Fitting a minibinder to an ERCC4 domain-containing protein

The site on this target, an ERCC4 domain-containing protein from Desulfovibrionaceae, poses a problem of mixed chemistry. A helix presents nonpolar and aromatic side chains among charged and polar ones, while a nearby loop, with little side chain to offer, exposes its backbone. A binder has to cover the greasy patches without burying polar groups that then lack a partner.

The target, possibly one domain of a larger protein: MKIIVDSREQRPFDFEGYDAQVVKGALTAGDYSLAGLESLVAVERKELCDLVACLGRERDRFERELERLRGYEAAAVVIESPMAALELGEFRSALNPKAAYESVVAFMCRYRLTFYFAQDRRGAERFTFSFLRHYQRTIERRYQAVTKKAAA

The starting binder, 89 residues long: DEATENIIEGLEILIESLEKAIGDEDKFKQLYRMIEQGFRFLLFNMDDEEGAEKVIKVAEKFKEEFPDKSDIKEVLEELEEIFEKYKKQ

Predicted complex (target, then binder):
């Protein structure tokens, strides 16, 4: 599997130990995608502090970004934190933790996007690999369905 | 490499189906998008000479049958350039 990492990503996952080749590239949206499928699949990575800023001061800008991601066939936001940290206010901001939680849930519904709280950086890397792998399998199955139908 | 093989096999059938869809605008457009996506995936994910030869044959068949499809022409030209590198290695 050939994963594209956006060239602006400061601390990219290296996917060490995964069956993946990592290549740098320019992505229109998100931080990770697949070679040859860059317009169809994206994973956006957030640290908790970045997410909290996006739920408060940067909200309008973030919602425009989510609208772009909604245009992808498959997209997700992965957070390098447990959900409990958001709910308990374990962040440097006056943002109300209950309001932050409800905003994330509302955005999942409004933009039809998964927000996955992956516990930590290793969990976010694992999710990113698995999400991209299953999307590529979805693409493969489209062509397999064509071959299977022709054989019938 | 399984993904590549599945897409090559599917492309051969899709191109034949595209010929039969001439006159059905919605179906033609749907099949054409799948063909373009398949070639684009192969452009960035083909990693052996045997697979490359199969893809070139499929691409040449498509160009011969549908010479006026300019957006796929660009993808096919990129594929041909990459495959020339494989042949020289």
């Amino acid at each position: 599997m050939k994963i594209i990492v956006d060239s602006r990503e400061q601390r990219p996952f290296d996917f060490e130990g995964y069956d993946a080749q990592v290549v740098k590239g320019a992505l229109t949206a998100g931080d990770y995608s697949l070679a040859g499928l860059e317009s169809l699949v994206a994973v956006e990575r957030k640290e908790l502090c970045d997410l909290v800023a996006c739920l408060g001061r940067e909200r309008d800008r973030f919602e425009r970004e989510l609208e772009r991601l909604r245009g992808y066939e498959a997209a997700a936001v992965v957070i390098e934190s447990p959900m409990a940290a958001l709910e308990l206010g374990e962040f440097r901001s006056a943002l109300n933790p209950k309001a932050a939680y409800e905003s994330v849930v509302a955005f999942m519904c409004r933009y039809r996007l998964t927000f996955y709280f992956a516990q930590d950086r290793r969990g976010a890397e694992r999710f990113t690999f698995s999400f991209l792998r299953h999307y590529q399998r979805t693409i493969e199955r489209r062509y397999q369905a064509v071959t299977k139908k022709a054989a019938a | 490499d399984e993904a590549t093989e599945n897409i090559i096999e599917g492309l051969e059938i899709l191109i034949e189906s595209l010929e039969k869809a001439i006159g059905d605008e919605d179906k033609f457009k749907q099949l054409y998008r799948m063909i373009e996506q398949g070639f684009r995936f192969l452009l960035f994910n083909m990693d052996d000479e045997e697979g490359a030869e199969k893809v070139i044959k499929v691409a040449e068949k498509f160009k011969e049958e549908f010479p006026d499809k300019s957006d796929i022409k660009e993808v096919l030209e990129e594929l041909e350039e990459i495959f020339e590198k494989y042949k020289k290695q």

The binder's first helix lies against the target helix, touching target E140, Y143, Q144, V146, T147 and A150. Its second helix also meets target Y143, and reaches across to target Q136, K2 and the loop containing A35, G36, L37 and L40. Every structure and outcome here is a computer model's prediction, and none is a laboratory measurement. Each trial makes one mutation in the best binder so far, called the template.

Trial 1. F44L leaves the binder a weaker one, by prediction. Binder F44, on the second helix, rests on target A35 and G36, and its backbone hydrogen-bonds to target K2. Leucine keeps these contacts, so they do not explain the loss. Perhaps a flat ring covers this stretch of loop better than a branched side chain does.

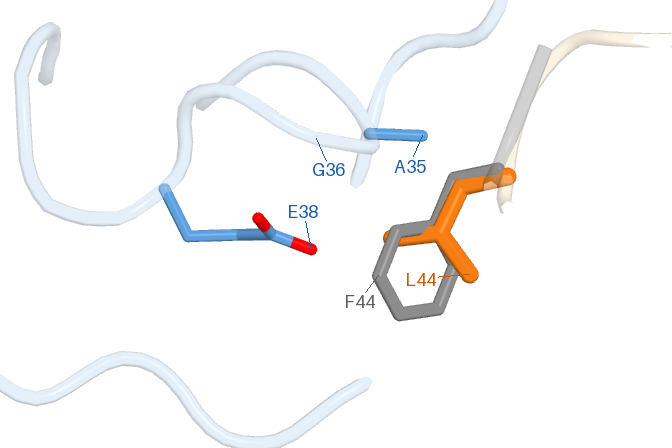
F44L beside target A35, G36 and E38, with the old side chain in gray, the new one in orange and target residues in blue. Each close-up shows one of several predicted models, with close polar atoms joined by dashes; the description keeps to bonds found in a majority of the models.

Trial 2. For F41Y, the model expects binding to fall. Binder F41, a turn earlier on the same helix, packs against target L37 and Q136. Tyrosine still touches L37, but meets Q136 through a hydrogen bond in place of packing. A hydroxyl must shed water to enter an interface, and the new bond may not repay that cost.

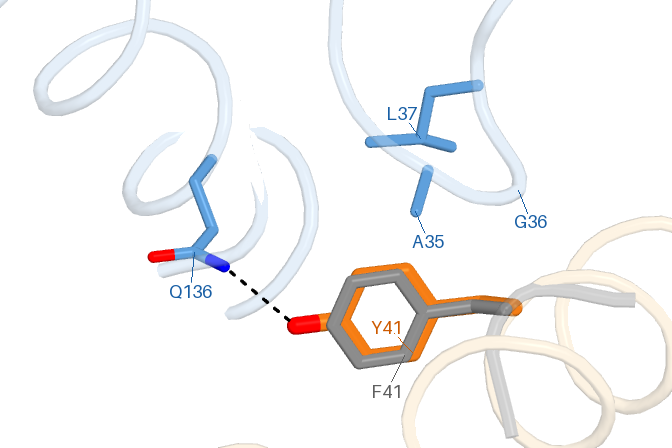
F41Y with target A35, G36, L37 and Q136.

Trial 3. The predicted grip of the L11K variant on the target loosens greatly. Binder L11, on the first helix, only grazes target Y143, yet with lysine there the model cannot place the binder with confidence. So light a contact hardly accounts for this. The leucine may support the binder's own helix packing, where a charge would be costly.

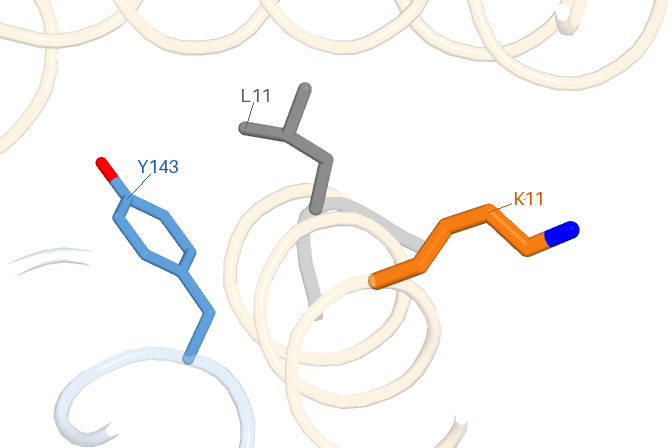
L11K near target Y143, with the variant laid onto the template's pose.

Trial 4. Consider N45Y, which is predicted to hurt binding badly. Binder N45, late in the second helix, hydrogen-bonds to the backbone of target A35. The tyrosine variant has no reliable docked position. A small amide suits exposed backbone, and the much larger ring probably both forfeits that bond and crowds the loop.

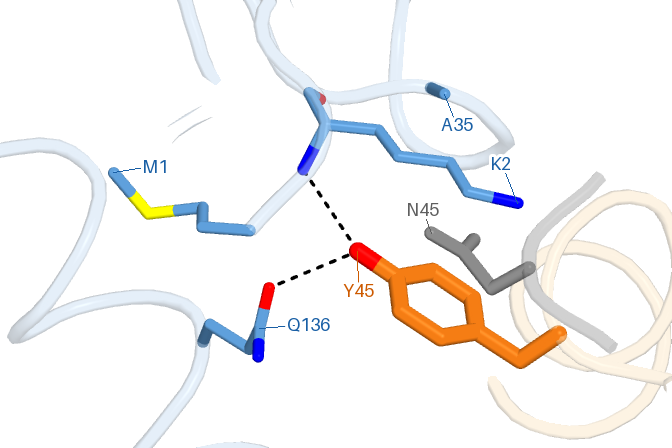
N45Y with target M1, K2, A35 and Q136.

Trial 5. The F41H change seems to do great harm to modelled binding. Where phenylalanine packs on target L37 and Q136, histidine yields no trustworthy complex. It is also a ring, but smaller and more polar. Taken with the tyrosine result, this suggests that aromatic character is not enough at binder position 41, and that the side chain should be nonpolar.

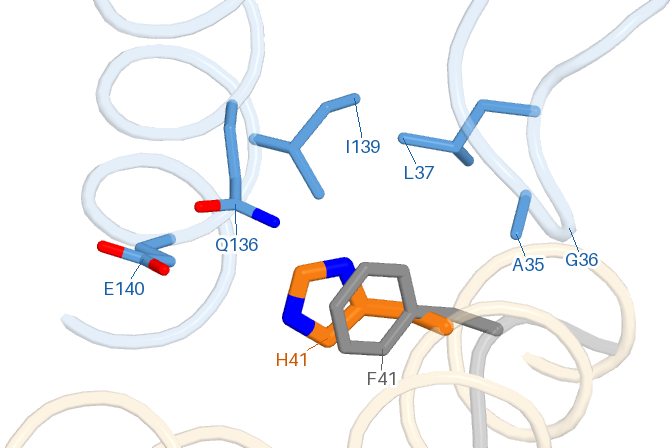
F41H with target A35, G36, L37, Q136, I139 and E140.

Trial 6. For the I13Y variant, the predicted verdict is an equivalent binder. Binder I13, on the first helix, lies over target V146, T147 and A150. Tyrosine keeps V146 and A150 but lets go of T147, which gains a hydrogen bond from the backbone of binder G10. Loss and gain may cancel. There appears to be room for a ring here, but no reward, and the template remains the starting design.

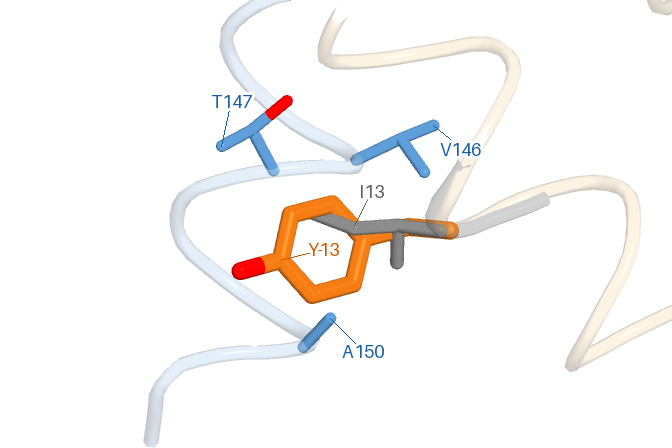
I13Y against target V146, T147 and A150.

Trial 7. Q37T leaves the binder a stronger one in the prediction. Binder Q37, on the second helix, packs against target L40, whereas the shorter threonine only brushes target L37, L40 and Y143. These lighter contacts do not explain the gain. One possibility is that a compact side chain sits more easily among these largely nonpolar neighbours than a long, flexible amide. Q37T enters the template.

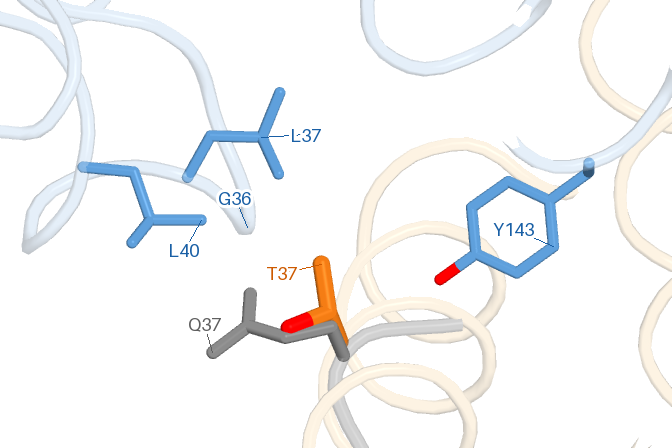
Q37T among target G36, L37, L40 and Y143.

Trial 8. For F44T, binding is expected to fall. Threonine retains the backbone bond to target K2 and the packing on target A35 and G36, and adds hydrogen bonds to the backbone of those loop residues. Meanwhile, binder R40 loses its packing on target G36. As with leucine, the missing ring may be what matters, and the extra hydrogen bonds do not make up the difference.

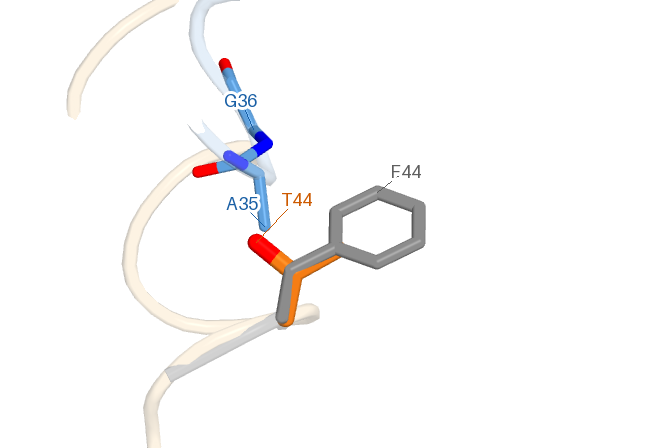
F44T beside target A35 and G36.

Trial 9. The modelled grip of the F44H variant neither tightens nor loosens. Like phenylalanine, histidine lies on target A35 and G36 and keeps the backbone bond to target K2. Since leucine and threonine both fall short, the likely preference at binder position 44 is for a flat ring, even a polar one. The template keeps F44.

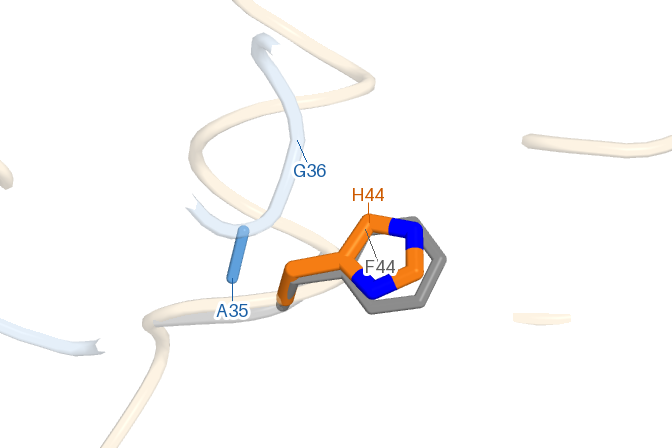
F44H beside target A35 and G36.

Trial 10. Consider R40Q, which is predicted to leave binding about the same. Binder R40, on the second helix, packs on target G36, and glutamine does likewise. Glycine has no side chain to pair with a charge, so arginine probably contributes mainly surface, which glutamine can also supply. The mutation is not carried forward.

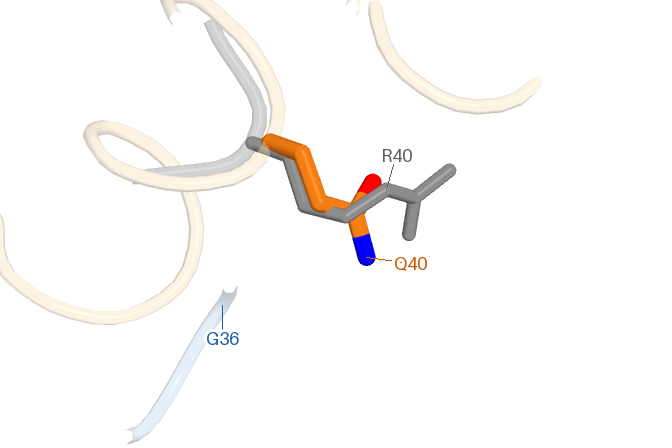
R40Q next to target G36.

Trial 11. The I7L change seems to hurt computed binding. Binder I7, on the first helix, packs against the ring of target Y143, and so does leucine. The two side chains are isomers with the same partner, so the contacts give no explanation. The position of the branch may alter how closely the side chain fits.

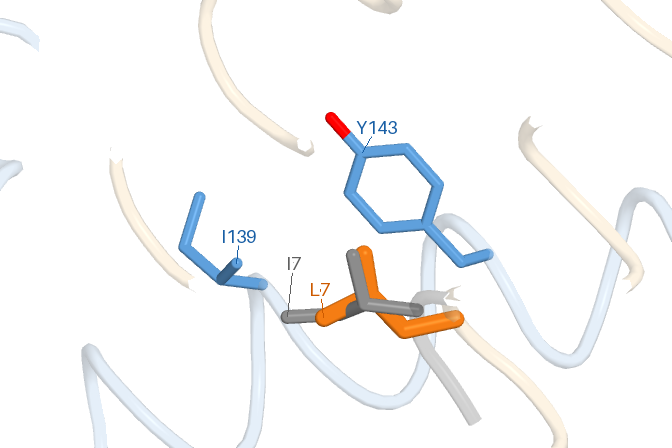
I7L with target I139 and Y143.

Trial 12. For the F41L variant, the predicted verdict is a severely impaired binder. Leucine leaves phenylalanine's partners, target L37 and Q136, for target E140 and Y143, and the whole binder shifts. Binder A3, N6 and I13 lose their packing on target E140, Q144 and V146, respectively. In the new position, the backbones of binder I7 and L11 bond to target Y143, and binder I13 reaches target A151. Being nonpolar is apparently not enough either: position 41 seems to need a large nonpolar ring to hold the binder in register.

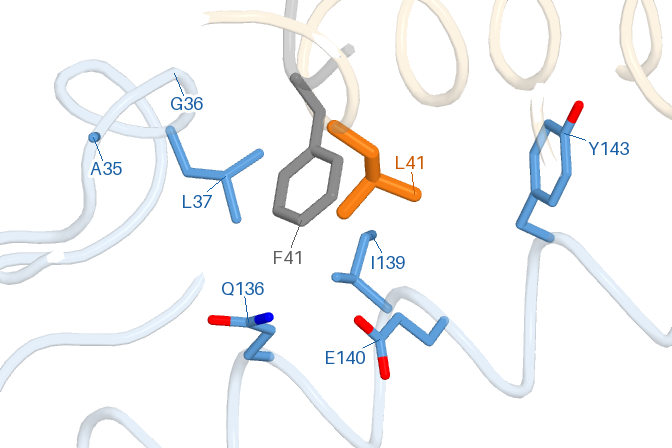
F41L with target L37, Q136, I139, E140, Y143 and neighbouring loop residues.

Trial 13. G10A leaves the binder with stronger predicted binding. Binder G10, on the first helix, makes only glancing contact with target Y143, V146 and T147. Alanine's methyl group packs on Y143 and V146. Nearby, binder N6 gains packing and a hydrogen bond with target T147, and binder E9 also settles against T147. The methyl probably fills a small gap, and alanine's greater preference for helices may steady this segment too. G10A joins Q37T in the template.

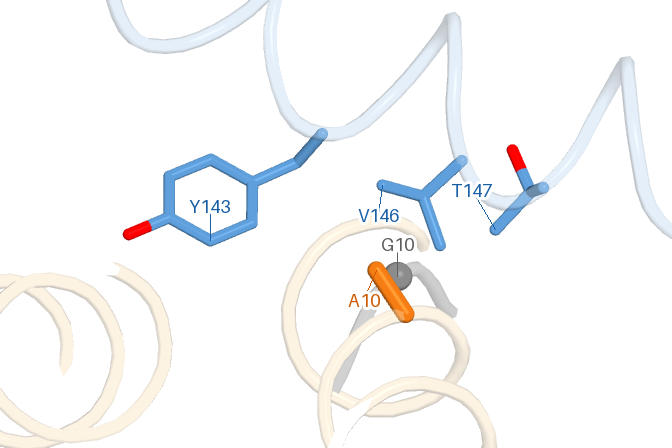
G10A facing target Y143, V146 and T147.

Trial 14. For A3T, the model expects binding to hold. Binder A3, near the start of the first helix, packs on target E140, as does threonine. The added hydroxyl makes no new bond to the target, and this edge position probably has space for either residue. The template keeps alanine.

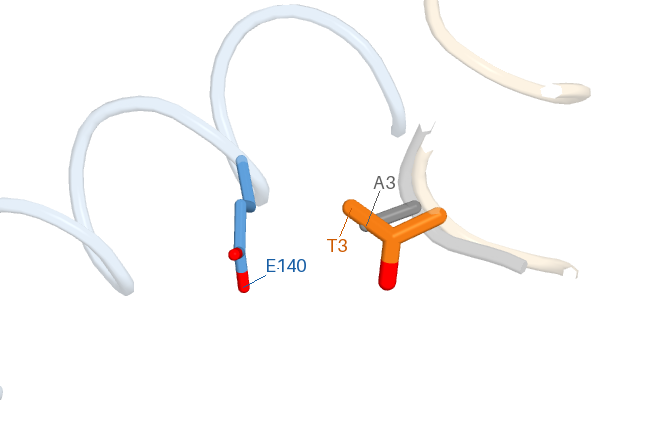
A3T next to target E140.

Trial 15. The predicted grip of the I7M variant stays about as it is. Methionine takes over isoleucine's packing on target Y143. Its flexible, unbranched chain may adopt a fit that leucine cannot, although the contacts do not distinguish the three, and leucine was tried on an earlier template. I7 stays.

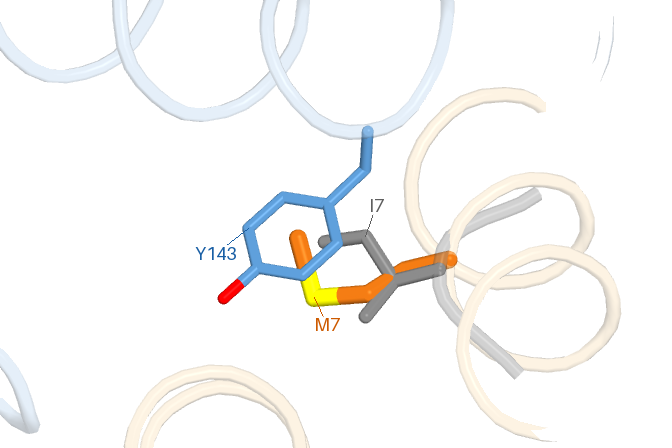
I7M against target Y143.

Trial 16. Consider R40N, which makes no clear difference to expected binding. In the current template, binder R40 only skims target G36. Asparagine packs on G36 and hydrogen-bonds to its backbone. Both groups could bond to water instead, which may be why the new bond brings no net gain. The template is unchanged.

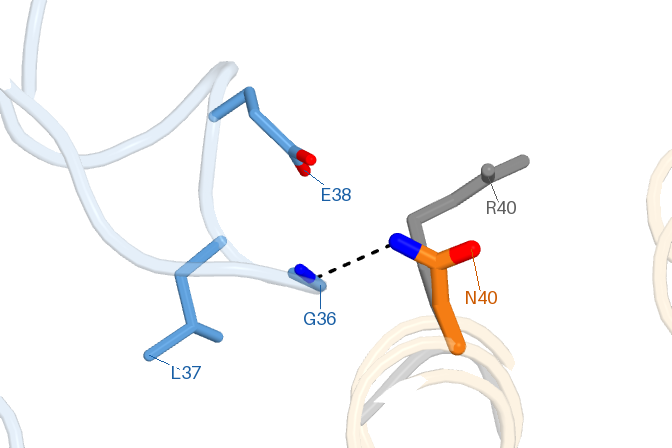
R40N with target G36, L37 and E38.

Trial 17. The R40L change seems to help modelled binding. Leucine packs on target G36, which arginine only skims, and other contacts along the second helix adjust. Binder F41 now reaches target I139, and binder N45 packs on target K2 and bonds to its backbone, while binder M34 gives up its packing on target Y143. Glutamine and asparagine also pack on G36 without benefit, so the gain plausibly comes from covering it with a nonpolar side chain and from the reseating of the helix. R40L enters the template.

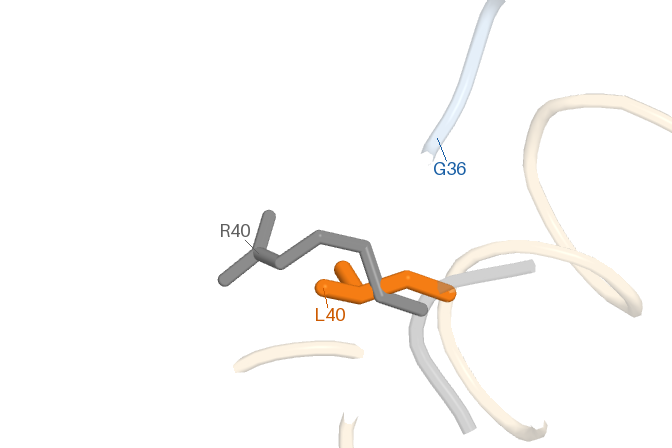
R40L next to target G36.

The best design overall carries G10A, Q37T and R40L. It is predicted to bind far better than the starting design, and the model is confident about its interface.

Its sequence: DEATENIIEALEILIESLEKAIGDEDKFKQLYRMIETGFLFLLFNMDDEEGAEKVIKVAEKFKEEFPDKSDIKEVLEELEEIFEKYKKQ

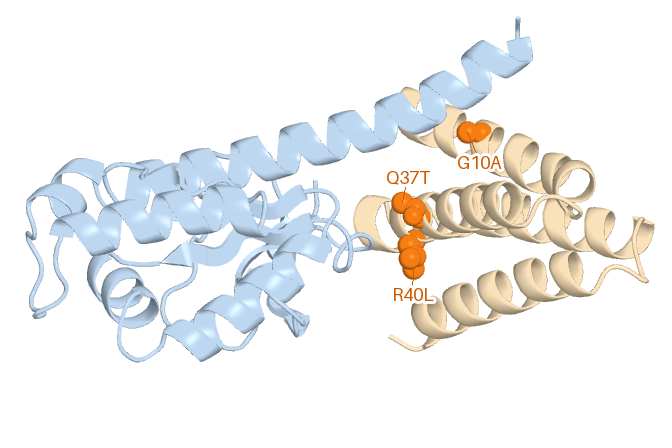
The final complex, with the target in pale blue, the binder in pale orange and the side chains that differ from the start as orange spheres.

Along the target helix, the predictions favor close nonpolar packing around target Y143 and V146. Binder I7, A10, I13 and L14 supply it, with alanine preferred to glycine at position 10 and isoleucine or methionine serving at position 7. Hydrogen bonds frame this patch: the backbones of binder M34 and G38 bond to target Y143, and binder N6 bonds to target T147 and the backbone of Y143.

Between the helix and the loop, the predictions favor phenylalanine at binder position 41, where it touches target L37, Q136, I139 and E140 and no tested replacement matches it. Over the loop, they favor the compact threonine at binder position 37, nonpolar leucine at 40, a flat ring at 44 and asparagine at 45, whose amide bonds to the backbone of target K2 and A35. Binder D47 also forms a salt bridge with target K2 in the final model, though no trial tests its value.

The predictions warn against a more polar ring or a leucine at binder position 41, a bulky ring at 45, lysine at 11, leucine at 7 and loss of the ring at 44. They also give little reason to add a hydrogen bond for its own sake, since F41Y, F44T and R40N each add such bonding without improving predicted binding.